Side-chain swaps in a minibinder against a fungal A/B barrel protein

The target was a stress-response A/B barrel domain-containing protein from Pezizomycotina.

Target sequence: MASAASTQVHRVTMFKVPDSSNIQPILDKYTTLAQEAKKDGKPYILRCVAGPAVNDARSQGYTLAAQTTFASLDDMKFYDIECEAHAALKAVAKGKVEPPPLVVYFDSAVGESS

Starting binder sequence: NGEHVSNREVVERALELSNTDEEREALRRLAAAGVDLLRFMRGLTDGEADEKYRELAERYGLEFKDVFYVAEDLSEAYFQLRRERREARRRRAQ

All structures and outcomes described here are computed predictions, untested in the laboratory.

1. The first design introduced D50N and R86N into the starting binder, and predicted affinity fell. Binder position 50 only grazed the target's Pro100 with either side chain, but Asn86 lost the salt bridge that Arg86 had made with target Glu84. The binder's Arg82 paired with Glu84 instead, apparently without compensating for the combined swaps. The starting sequence remained the template, the best design so far and the basis for the next.

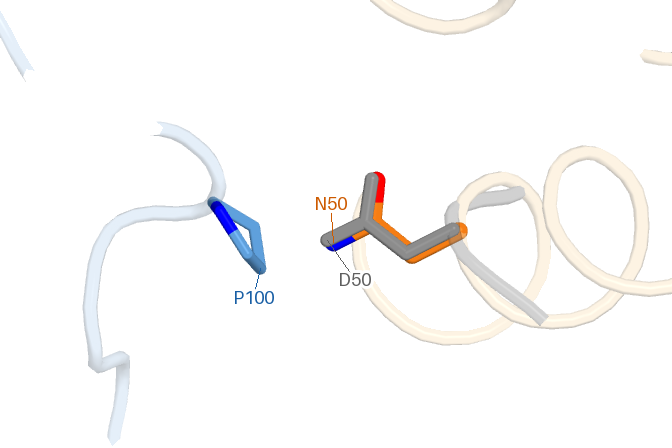
The D50N swap, with the old side chain in gray, the new one in orange and target Pro100 in blue. Dashes in these pictures mark polar contacts in a single prediction; only those that persist from model to model count as bonds in the text.

2. With T45H and E72D, computed binding went down sharply. In the template, loop residue Thr45 rested against target Lys77, while Glu72 brushed target Lys90 and Lys94. The new design could not be placed reliably on the target, so there were no contacts to show whether the bulkier histidine or the shorter acid was responsible.

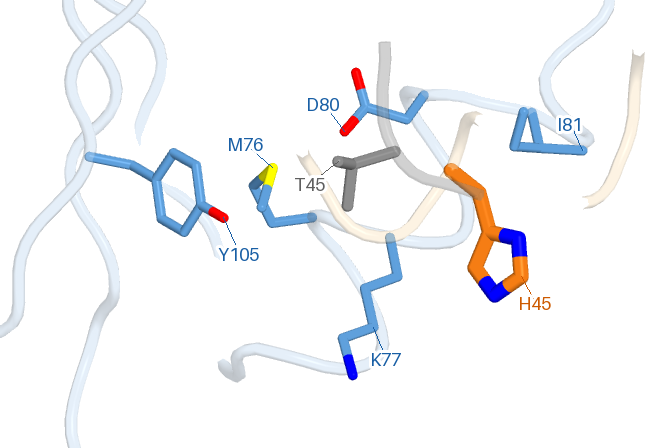
The T45H swap among target Met76, Lys77, Asp80, Ile81 and Tyr105.

3. F64K was predicted to be very harmful. Phe64, in the binder's fifth helix, had lain against target Pro100, whereas lysine found no lasting partner. Proline rings offer a nonpolar surface that suits an aromatic face, and losing that pairing probably outweighed a new contact between binder Thr45 and target Asp80.

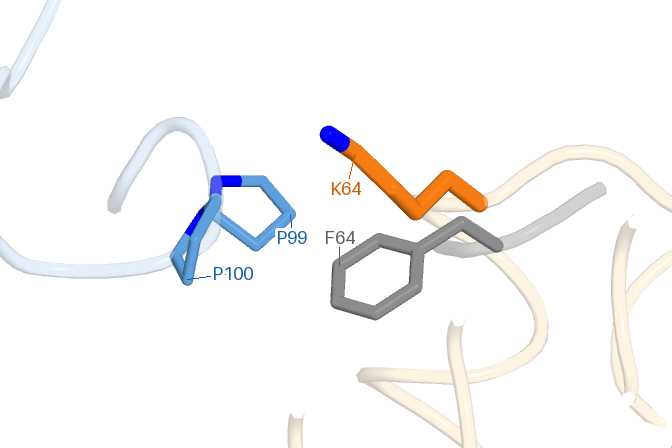
The F64K swap beside target Pro99 and Pro100.

4. S75E left predicted affinity about where it was. Ser75, in the binder's fifth helix, had no stable contact with the target, while the longer glutamate reached target Ala87 and formed a salt bridge with Lys90. The chemistry looked complementary but brought no clear benefit in this design, and the template kept its serine.

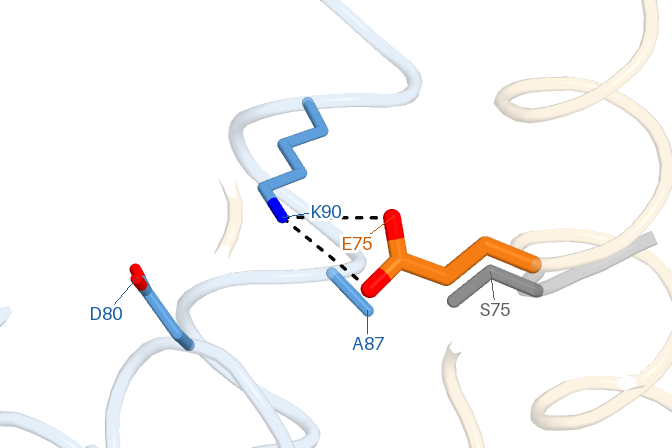
The S75E swap with target Asp80, Ala87 and Lys90.

5. Together, Y69F and E76L were predicted to be harmless, though no improvement. Removing the hydroxyl of binder Tyr69 cost a hydrogen bond to the backbone of target Val97, but the ring still met Pro99. Further along the fifth helix, Leu76 leaned on target Ala91 as the glutamate had. The preserved packing may explain the tolerance, and neither swap was adopted.

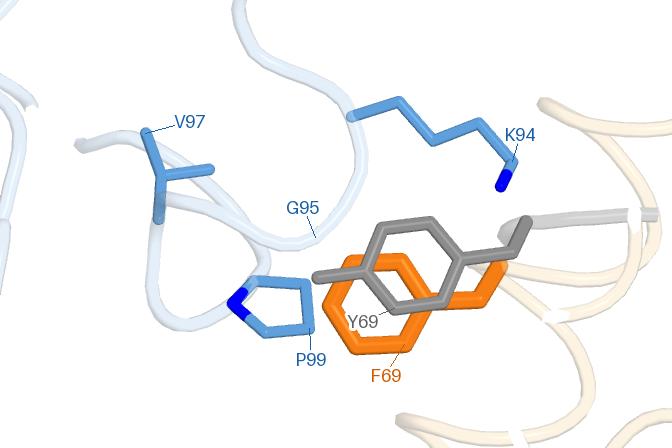
The Y69F swap near target Lys94, Gly95, Val97 and Pro99.

6. When F68V was paired with F79Y, predicted affinity fell steeply. Binder Phe68 had covered target Pro99 and Pro100, and binder Phe79 had nestled against target Glu82, Cys83, Glu84 and Ala87. No trustworthy bound arrangement emerged afterward. Valine may have been too small to cover the prolines, but this design alone could not separate the swaps.

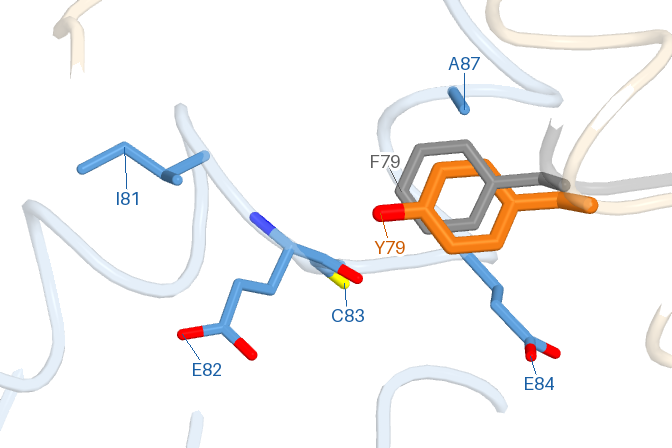
The F79Y swap with target Ile81, Glu82, Cys83, Glu84 and Ala87.

7. G43I made no appreciable difference to computed binding. This binder loop position skimmed target Ile81 both before and after the swap. Placing a hydrophobic side chain near another did not by itself produce close packing, and the template stayed as it was.

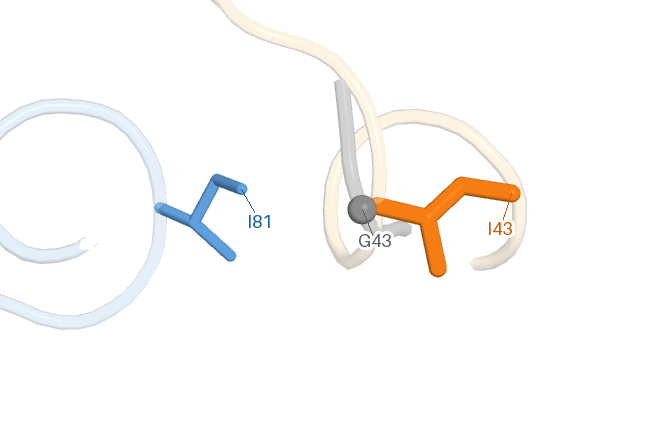
The G43I swap next to target Ile81.

8. The combination of D50A and F64H was predicted to be strongly harmful. Binder position 50 lost its faint contact with target Pro100, and His64 only grazed that proline where phenylalanine had sat firmly. The hydrogen bond from binder Tyr69 to the target's Val97 backbone also disappeared. As with F64K, the result suggested a need for a nonpolar ring at position 64, although D50A may have contributed.

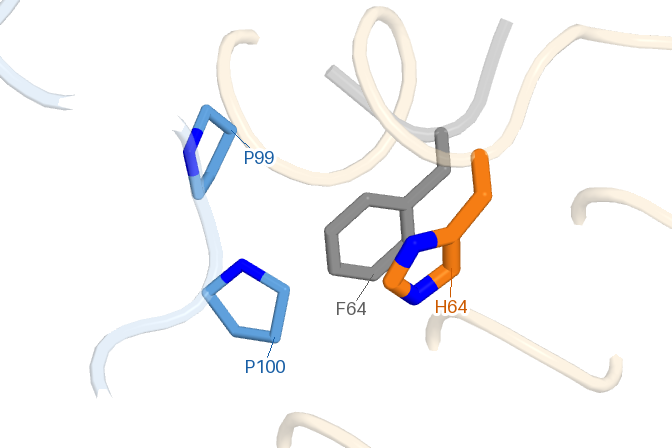
The F64H swap beside target Pro99 and Pro100.

9. The next design carried Y69F and E72W, and predicted affinity rose. Where binder Glu72 had scarcely reached the target, tryptophan lay against Lys90, Ala93 and Lys94. Binder Phe69 gave up the tyrosine's hydrogen bond but contacted target Lys94, Val97 and Pro99, and binder Arg83 gained a salt bridge with target Glu84. Lysines have long hydrocarbon stems, which plausibly suited the broad indole ring, though neither swap was tried alone. Both entered the template.

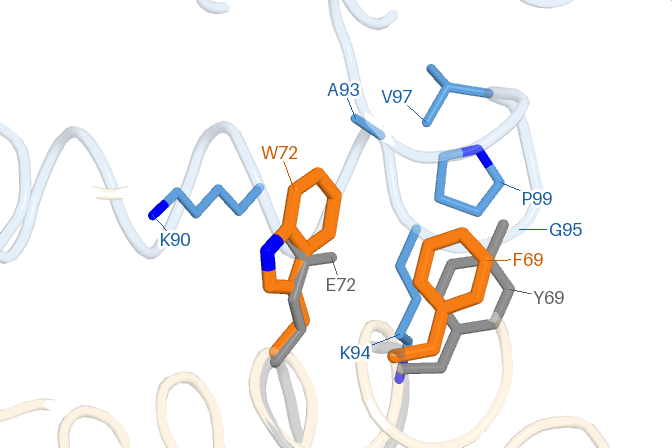
The Y69F and E72W swaps with target Lys90, Ala93, Lys94, Gly95, Val97 and Pro99.

10. After R54E, computed binding went down. Arg54, in the binder's fourth helix, had made only glancing contact with target Pro100, and glutamate made none that lasted, while binder Thr45 picked up target Asp80. These small shifts did not readily explain the decline, and the arginine was retained.

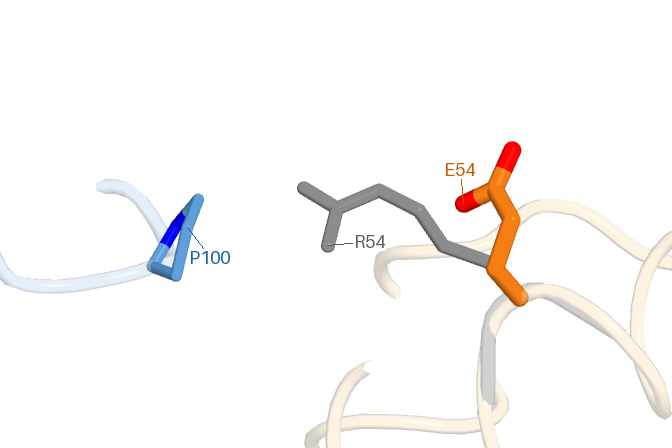
The R54E swap near target Pro100.

11. F68E with R83Q sent computed binding far down. Binder Phe68 had spanned target Pro99, Pro100 and Pro101, but glutamate kept only Pro99, and the neighboring binder Phe69 traded target Val97 for Gly95. Gln83 also lacked the arginine's salt bridge to target Glu84. A carboxylate was probably a poor match for the proline surface, although the lost charge pair could have shared the blame.

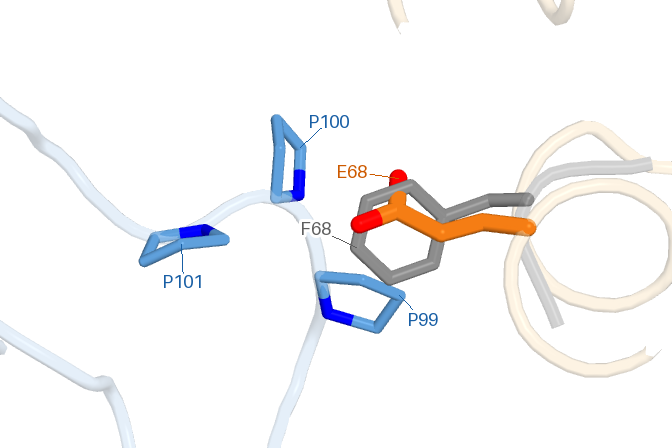
The F68E swap alongside target Pro99, Pro100 and Pro101.

12. A design combining G43I and F69N showed little change in predicted affinity. Binder Ile43 again only brushed target Ile81, and Asn69 held on to target Lys94 while losing Val97 and Pro99. Binder Trp72 also let go of target Ala93, and binder Arg83 no longer bridged to target Glu84. That these losses were tolerated suggested that a ring at position 69 was dispensable. The swaps were not carried forward.

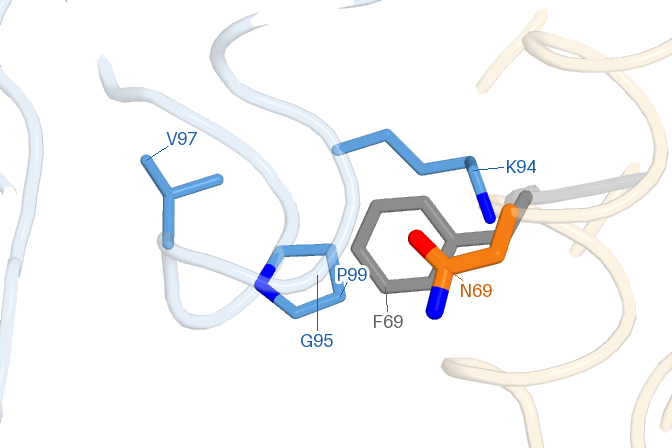
The F69N swap near target Lys94, Gly95, Val97 and Pro99.

13. S75E was tried again on the current template, and computed binding went up. The binder's serine had hardly touched target Ala87, whereas glutamate settled against Ala87 and Lys90 and formed a salt bridge with the lysine. The same swap had been neutral in design 4. One possible reason for the difference was that binder Trp72 now held target Lys90 in a more favorable position. Glu75 joined the template.

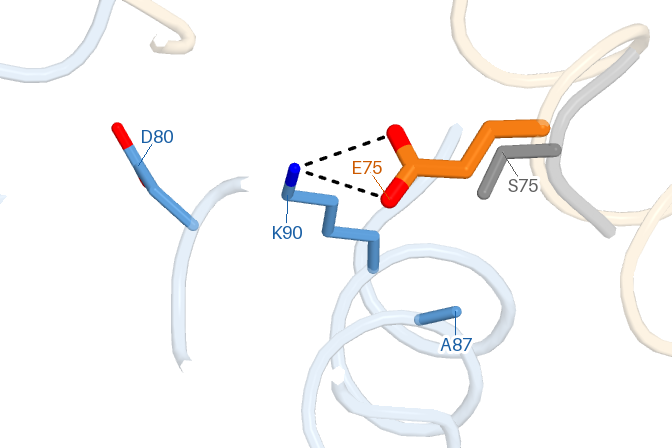
The S75E swap with target Asp80, Ala87 and Lys90.

14. A71K was predicted to be helpful. Ala71, in the binder's fifth helix, had no persistent target contact, and lysine put a positive charge near target Lys90, which would ordinarily be unfavorable. Elsewhere, binder Asn19 gained a hydrogen bond to the backbone of target Lys94, while binder Phe64 slipped off target Pro99. The lysine's own contacts did not account for the gain, which may have been indirect. This design became the template.

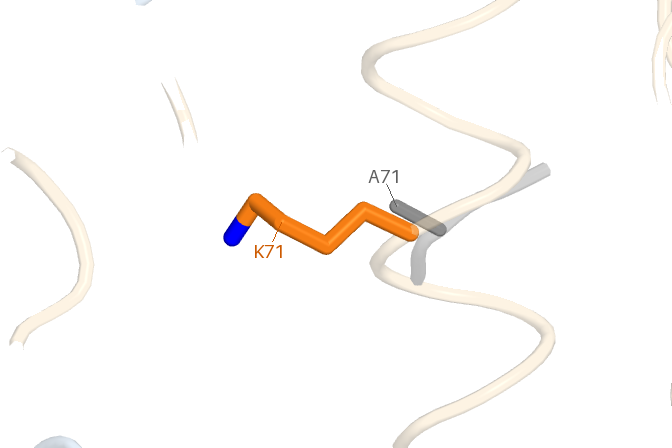
The A71K swap, with no target residue close enough to be drawn.

15. With M41F and Y53V, predicted affinity rose. These positions, in the binder's third and fourth helices, had no stable target contact before or after. However, binder Asp46 regained a salt bridge with target Arg11 seen in the starting design, and binder Phe64 returned to target Pro99. Repacking within the binder might have adjusted how its helices met the target. The swaps' separate effects were unknown, and both were kept.

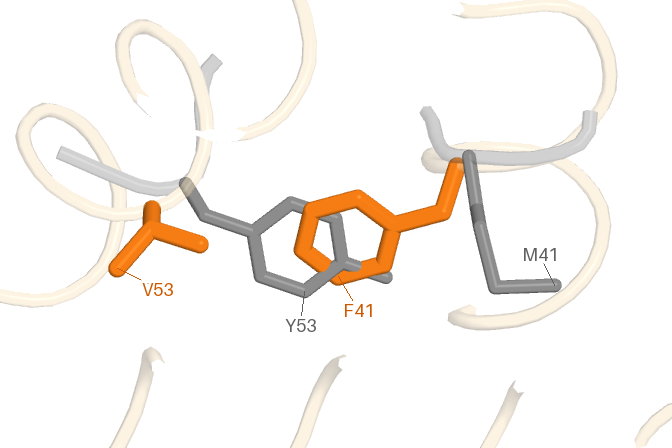
The M41F and Y53V swaps, with no target residue close enough to be drawn.

16. The charge reversal D46K was predicted to be harmful. Asp46, in the binder's fourth helix, had formed salt bridges with target Arg11 and Lys90 despite lying near the negatively charged Asp80. Lysine preserved a backbone hydrogen bond to target Asp80 and reached Val103, but forfeited the bridges. Binder Thr45 and Glu75 also lost packing against target Asp80 and Lys90, respectively. Pairing with the target's basic residues seemed to matter more than escaping a nearby acid, and Asp46 stayed.

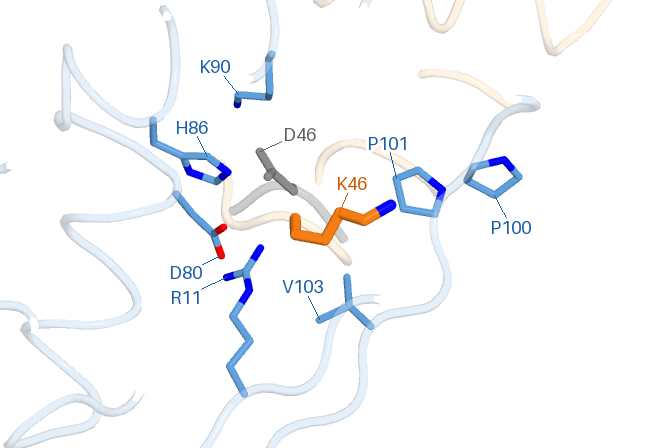
The D46K swap amid target residues including Arg11, Asp80, Lys90 and Val103.

17. F79Y on its own left computed binding essentially level. The ring still sat against target Glu82, Glu84 and Ala87, and tyrosine added a hydrogen bond to the Glu82 backbone. In a possible trade-off, binder Arg42 lost its salt bridge to target Glu82 and its hydrogen bond to the Ile81 backbone. The swap was not kept, but its mildness pointed to F68V as the likelier problem in design 6, albeit on a different template.

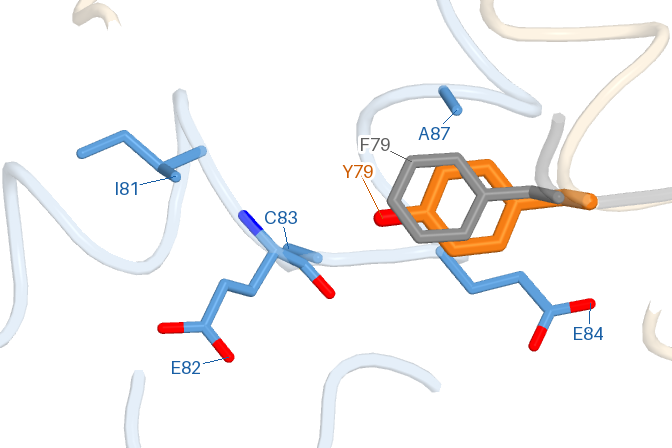
The F79Y swap with target Ile81, Glu82, Cys83, Glu84 and Ala87.

18. E23K and E76Y were jointly predicted to be neutral. Binder Tyr76 spread across target Ala87, Ala88 and Ala91, but surrendered the glutamate's salt bridge to Lys94. Lys23, in the binder's second helix, brought a like charge near that same target lysine, and binder Asn19 lost its hold there. Wider nonpolar packing may have balanced the polar losses, and the template was unchanged.

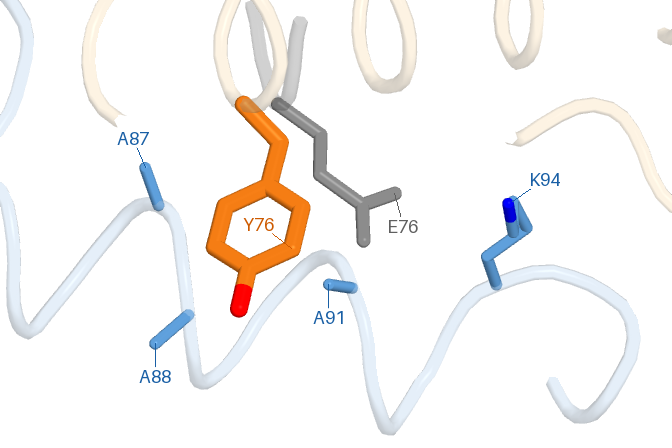
The E76Y swap beside target Ala87, Ala88, Ala91 and Lys94.

The best overall was design 15, which carried M41F, Y53V, Y69F, A71K, E72W and S75E. Its predicted binding was far better than that of the starting binder, and its interface was modelled with confidence.

Final binder sequence: NGEHVSNREVVERALELSNTDEEREALRRLAAAGVDLLRFFRGLTDGEADEKVRELAERYGLEFKDVFFVKWDLEEAYFQLRRERREARRRRAQ

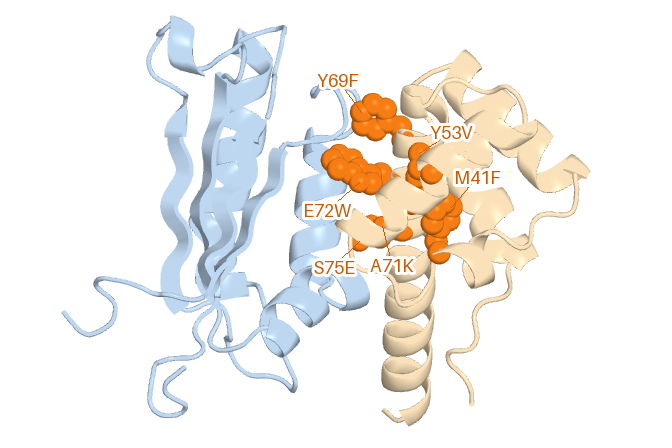
The final complex, with the target in pale blue, the binder in pale orange and side chains that differ from the start as orange spheres.

Against this target, the predictions favored a binder whose fifth helix laid aromatic rings on nonpolar surfaces. Binder Phe64 and Phe68 covered the target's proline loop from Pro99 to Pro101, and every design with a smaller, polar or charged replacement at either position lost much predicted affinity. Binder Trp72, introduced together with Phe69, lay along target Lys90, Ala93, Lys94 and Val97. Binder position 79 accepted phenylalanine or tyrosine, while positions 69 and 76 appeared more permissive.

Around those rings, the predictions favored complementary charges: acids at binder position 46 for target Arg11 and Lys90 and at position 75 for Lys90, and probably arginine at position 86 for target Glu84. They also preferred binder Lys71 and the pair Phe41 and Val53, for reasons that direct contacts left unclear. The changes to avoid were stripping the phenylalanines from the proline loop and reversing the charge of binder Asp46 or Arg54.